# Fitting a minibinder to a charged helix and tail of a DNA repair methyltransferase

The site poses a problem of mixed chemistry: along a helix and the C-terminal tail that follows it, acidic side chains and a lysine are interspersed with isoleucines and leucines. A binder has to cover the nonpolar surface while accommodating charges that are costly to take out of water. The target is a methylated-DNA--protein-cysteine methyltransferase from Peptostreptococcaceae, and the binder is a 92-residue minibinder. All structures and changes in binding described here are predictions, not measurements.

Target sequence: MKKFYIYYFNDINRYVTIVDEDSYIISIEFDKINYNFNYEESEAICALKKELDKYFAGELKEFKTKYKLKNLTEFQMKVLKEVEKVKYGEHISYNDIAKAIGNPKSDRAVGNAVGKNPLPIIVPCHRIIRKDKKLGGYTGGTDIKIKLVEIEDILISN

Starting binder sequence: MKFSLKEVRLRIEGFKFGLTAAREGDDVILLIRIRNPKQDVMRMVRVSKPSEAYEAMEEILREASEKAGLSEEIKEKLRVLFSELVEEVINS

The binder lays four strands against the target's helix, from Thr142 to Ile151, and its tail, from Asp153 to Asn158. Residue numbers above 92 always belong to the target. Every mutation is made in the binder, and each mutant is built on and compared with the incumbent, the best design so far.

## Leucine 31 to alanine and arginine 33 to glutamine

Grafting leucine 31 to alanine and arginine 33 to glutamine onto the starting design is predicted to loosen its grip greatly. On the third strand, Leu31 rests against target Lys147 and Glu150, while Arg33 forms salt bridges with Glu150 and Asp153 and a hydrogen bond to the Glu150 backbone. The mutant has no reliable binding geometry. Lost nonpolar bulk and lost positive charge are both plausible causes, and neither mutation is kept.

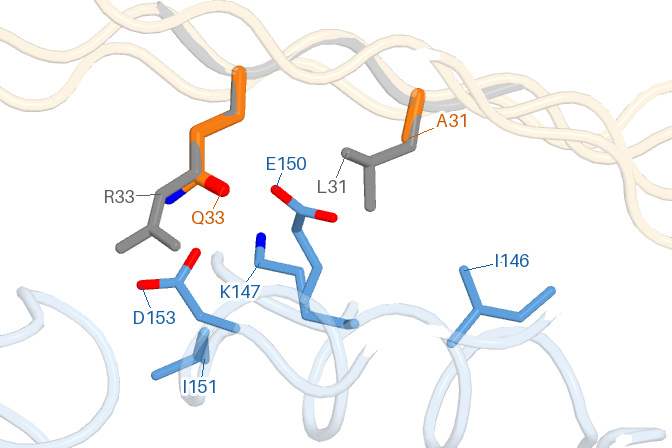
Leucine 31 to alanine and arginine 33 to glutamine are laid onto the earlier pose, with old side chains in gray, new ones in orange, and target Ile146, Lys147, Glu150, Ile151 and Asp153 in blue. In every panel, a dashed line is a polar contact in that particular model; a bond that most other predictions lack is treated as absent in the text.

## Glutamate 24 to asparagine and leucine 31 to tryptophan

For glutamate 24 to asparagine with leucine 31 to tryptophan, the computed verdict is strongly destabilizing for binding. Glu24, on the second strand, touches and hydrogen bonds to target Thr142. The shorter asparagine may not reach it, and tryptophan may be too bulky for the space beside Lys147 and Glu150. The mutant cannot be placed with confidence, so both explanations are inferences. The starting design stays.

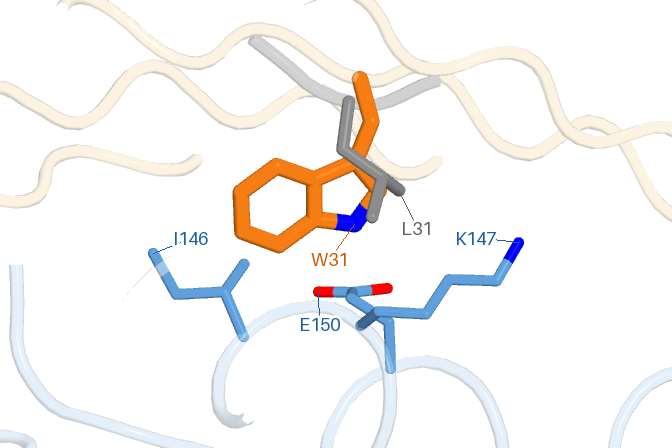
Leucine 31 to tryptophan is shown with target Ile146, Lys147 and Glu150.

## Glutamate 7 to serine and valine 8 to isoleucine

The mutant combining glutamate 7 to serine with valine 8 to isoleucine is predicted to bind more strongly than the incumbent. On the first strand, Glu7 contacts target Ile156 and hydrogen bonds to its backbone, but also lies near the like charge of Glu150. Ser7 only grazes Ile156, and position 8 makes no steady contact before or after. Relief of repulsion may outweigh the lost hydrogen bond, although the two mutations are not separated. Both are carried forward.

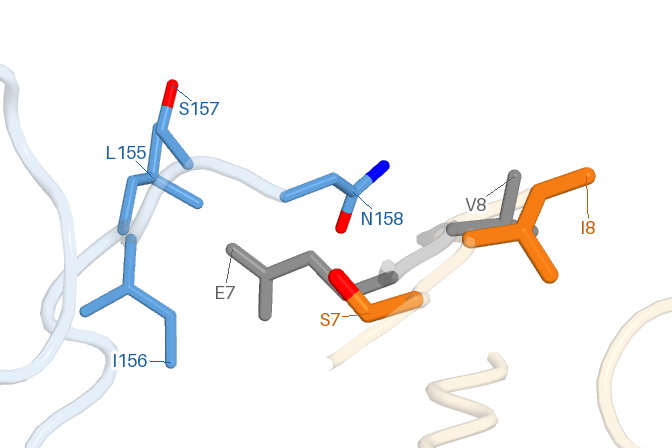
Glutamate 7 to serine and valine 8 to isoleucine are shown with target Leu155, Ile156, Ser157 and Asn158.

## Threonine 20 to isoleucine

Threonine 20 to isoleucine is likely an improvement in modelled binding. From the second strand, Thr20 hardly reaches target Ile146 and Glu150, whereas Ile20 sits against both. Isoleucine keeps the branched shape that suits a strand while adding nonpolar reach, which probably fills space against the helix. Ile20 joins the incumbent.

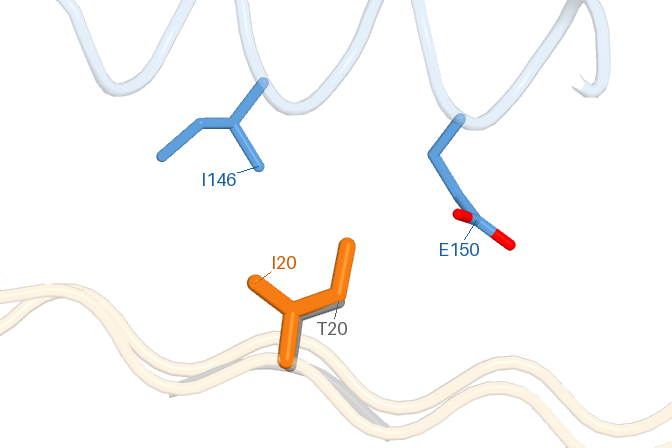
Threonine 20 to isoleucine is shown with target Ile146 and Glu150.

## Isoleucine 34 to valine

Introducing isoleucine 34 to valine leaves the incumbent's predicted grip about the same. Neither side chain contacts the target steadily. Side chains alternate between the faces of a strand, so position 34 probably points away from the surface that binder Arg33 and Arg35 engage. Ile34 is retained.

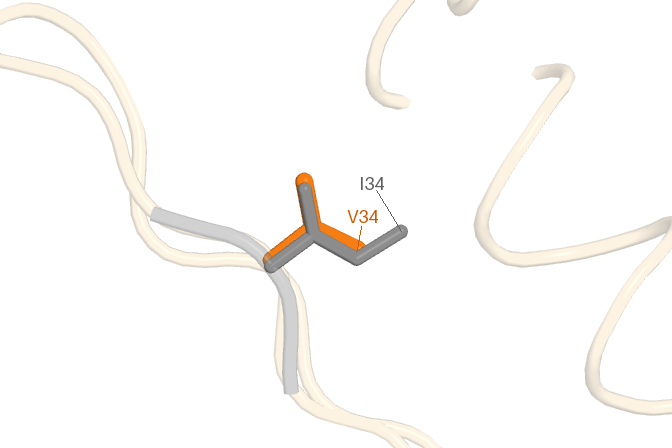
Isoleucine 34 to valine is shown, with no target residue close enough to draw.

## Glutamate 84 to serine and glutamate 87 to serine

The change is glutamate 84 to serine with glutamate 87 to serine, and the computed verdict is stabilizing for binding. Both positions lie in the binder's second helix and have no steady target contact in either design, so contacts do not explain the gain. Removing negative charge could ease long-range repulsion from an acidic site, but that is conjecture. Both serines are kept.

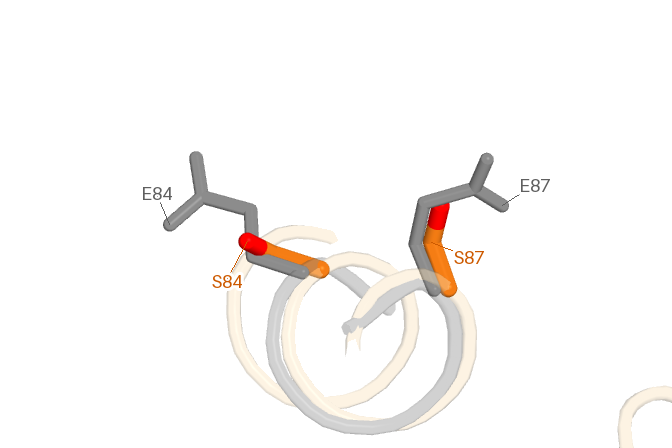
Glutamate 84 to serine and glutamate 87 to serine are shown, with no target residue near enough to appear.

## Leucine 5 to glycine and methionine 42 to arginine

With leucine 5 to glycine and methionine 42 to arginine, predicted binding is far weaker than the incumbent's. Leu5, on the first strand, lies against target Ile146 and Ile156, and Met42, on the fourth, covers Lys147, Glu150 and Ile151. No dependable complex emerges for the mutant. Glycine removes a nonpolar side chain and tends to destabilize strands, while arginine would bring positive charge near Lys147. Either could be responsible, and both are dropped.

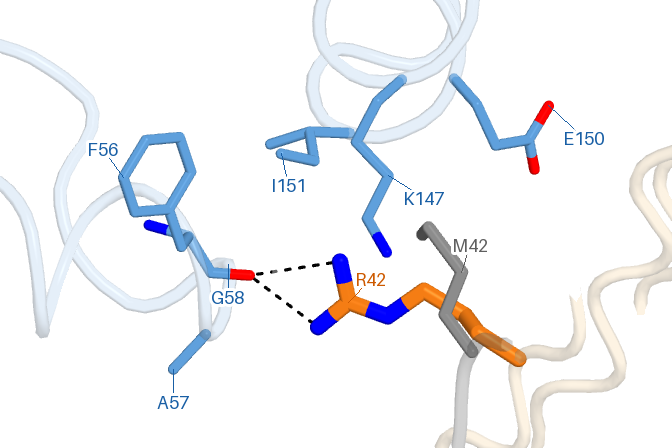
Methionine 42 to arginine is shown with target residues including Phe56, Lys147, Glu150 and Ile151.

## Arginine 9 to glutamate and glutamate 24 to glutamine

Arginine 9 to glutamate with glutamate 24 to glutamine is likely a setback for modelled binding. On the first strand, Arg9 forms a salt bridge with target Glu150 and leans on Leu155, whereas Glu9 holds no steady contact. Gln24 keeps the hydrogen bond to Thr142 but loses the packing, and binder Ile29 now touches that threonine. The lost salt bridge offers a plausible explanation, though the charge reversal is not tested alone. The incumbent stands.

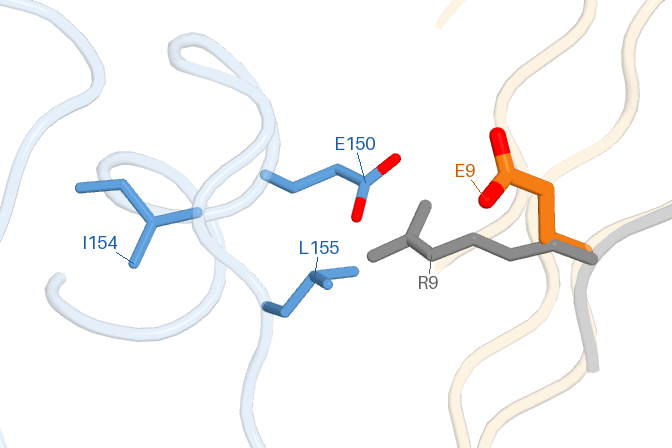
Arginine 9 to glutamate is shown with target Glu150, Ile154 and Leu155.

## Methionine 42 to glutamate

Grafting methionine 42 to glutamate onto the incumbent is expected to loosen its grip sharply. Met42 spans target Lys147, Glu150 and Ile151, and this single mutation leaves the binder without a well-defined placement. Although glutamate might pair with Lys147, it would also put a charge beside Glu150 and the nonpolar Ile151. The patch appears to prefer an uncharged side chain lying along the carbon portions of these residues. Met42 stays.

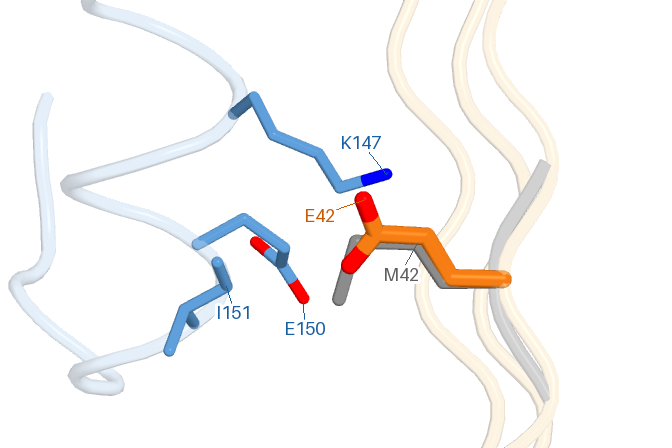
Methionine 42 to glutamate is laid onto the earlier pose beside target Lys147, Glu150 and Ile151.

## Arginine 46 to glutamate

For arginine 46 to glutamate, the predicted verdict is strongly destabilizing for binding. On the fourth strand, Arg46 rests on target Asp143 and forms a salt bridge with it, despite the nearby positive charge of target Arg14. Glu46 instead confronts Asp143 with a like charge. Packing also shifts elsewhere: binder Glu24 loses it with Thr142 and Met42 with Glu150, while Ile29 gains it with Thr142. Turning attraction into repulsion probably unsettles the wider interface, and Arg46 is retained.

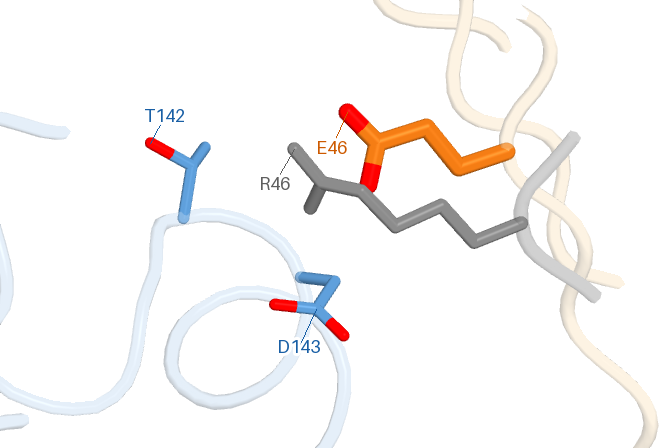
Arginine 46 to glutamate is shown with target Thr142 and Asp143.

## Arginine 9 to threonine and methionine 42 to glutamine

The mutant carrying arginine 9 to threonine and methionine 42 to glutamine is computed to bind far more weakly than the incumbent. Its position on the target is uncertain. Threonine cannot reproduce the salt bridge to target Glu150, and glutamine, though similar to methionine in length, would present a polar amide near Ile151. Both losses may contribute, and neither mutation is adopted.

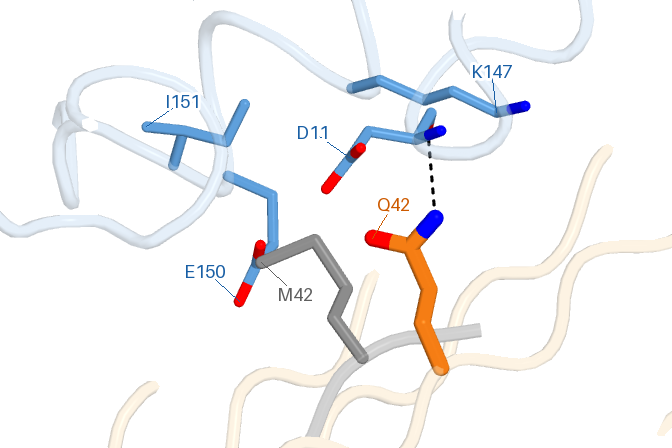
Methionine 42 to glutamine is shown with target Asp11, Lys147, Glu150 and Ile151.

## Glutamate 24 to tyrosine and methionine 42 to tyrosine

Glutamate 24 to tyrosine with methionine 42 to tyrosine is likely a major setback for predicted binding. Large, rigid rings replace the flexible side chains that meet target Thr142 and the patch around Ile151. They may fit poorly against the helix, but there is no trustworthy bound arrangement from which to locate the problem. The incumbent is unchanged.

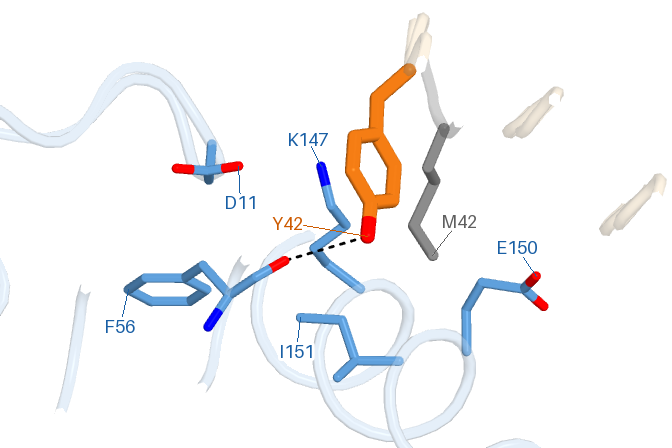
Methionine 42 to tyrosine is shown with target Asp11, Phe56, Lys147, Glu150 and Ile151.

## Isoleucine 29 to arginine and arginine 46 to leucine

Adding isoleucine 29 to arginine and arginine 46 to leucine greatly loosens the incumbent's modelled grip. Ile29, on the third strand, sits against target Asp143 and Ile146, and Arg46 supplies the salt bridge to Asp143. The mutant finds no convincing placement. An arginine at position 29 apparently cannot make up for the combined loss of nonpolar packing and the original ion pair. Both mutations are discarded.

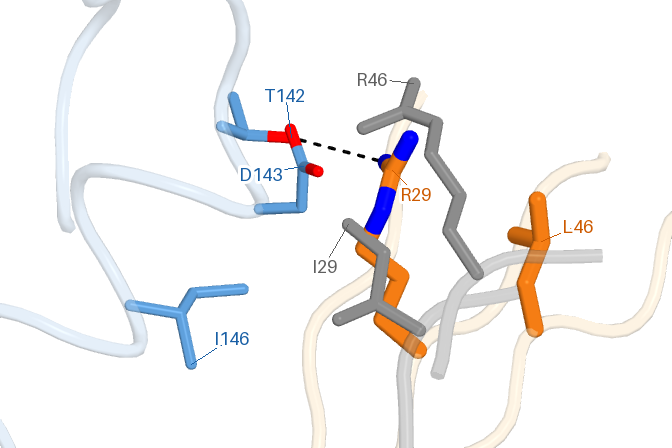
Isoleucine 29 to arginine and arginine 46 to leucine are shown with target Thr142, Asp143 and Ile146.

## Glycine 18 to serine

The change is glycine 18 to serine, and the computed verdict is stabilizing for binding. Gly18, on the second strand, has no steady target contact, whereas Ser18 hydrogen bonds to Glu150. The small hydroxyl probably helps satisfy a carboxylate already engaged by binder Arg9 and Arg33, and serine may also steady the strand. Ser18 is carried forward.

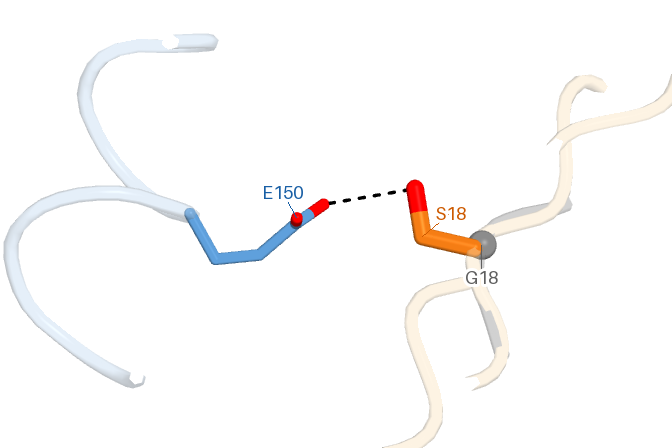
Glycine 18 to serine is shown with target Glu150.

## Glutamate 24 to asparagine and arginine 33 to tyrosine

With glutamate 24 to asparagine and arginine 33 to tyrosine, expected binding is far weaker than the incumbent's. The mutant cannot be positioned reliably. Tyrosine lacks the charge that pairs Arg33 with target Glu150 and Asp153, and asparagine may fall short of Thr142. Their separate effects are unknown, and neither is kept.

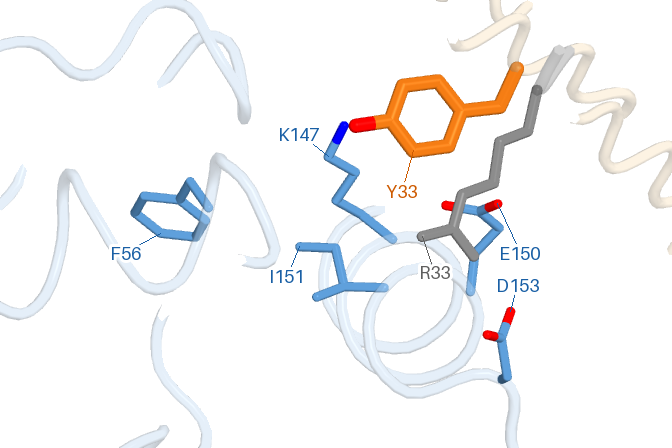
Arginine 33 to tyrosine is shown with target Phe56, Lys147, Glu150, Ile151 and Asp153.

## The resulting design

The best design overall carries glutamate 7 to serine, valine 8 to isoleucine, glycine 18 to serine, threonine 20 to isoleucine, glutamate 84 to serine and glutamate 87 to serine. Its predicted binding is far better than that of the starting design, and its interface is modelled with confidence.

Final binder sequence: MKFSLKSIRLRIEGFKFSLIAAREGDDVILLIRIRNPKQDVMRMVRVSKPSEAYEAMEEILREASEKAGLSEEIKEKLRVLFSSLVSEVINS

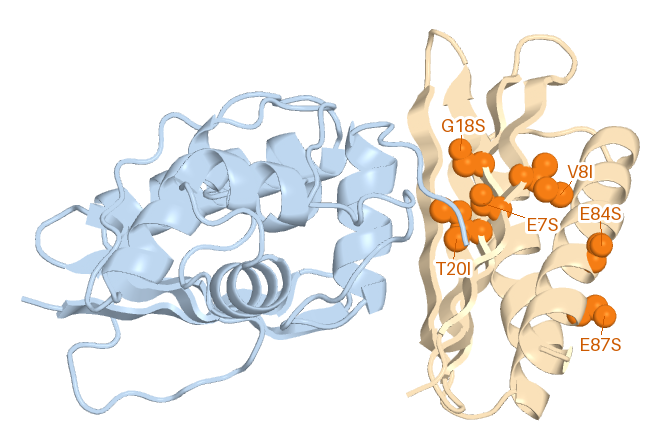
The whole final complex is shown with the target in pale blue, the binder in pale orange, and side chains that differ from the start as orange spheres.

## What this target wants from a binder

The predictions favor positive charges and hydrogen bond donors opposite the target's acids. Binder Arg9, Ser18 and Arg33 converge on Glu150, Arg33 and Arg35 pair with Asp153, and Arg46 pairs with Asp143. Single mutations support Ser18 and Arg46, whereas Arg9 and Arg33 are tested only in double mutants and Arg35 is untested. Binder Glu24 adds a hydrogen bond to Thr142, although its own contribution is never isolated.

They also favor medium-sized nonpolar side chains along the helix: binder Leu5, Ile20 and Ile29 against target Ile146, and binder Leu31, Met42 and Met44 around Lys147. The most direct evidence is for isoleucine over threonine at position 20 and methionine over glutamate at position 42.

The predictions argue against acidic side chains at binder positions 42 and 46 and, less directly, at 7 and 9. Every mutant that replaces Met42, Leu31 or Arg33 fares far worse, usually with a second mutation present. The favored route is to preserve the nonpolar contacts and arginines, trim negative charge that has no partner, and use modest additions to reach target residues not yet fully engaged.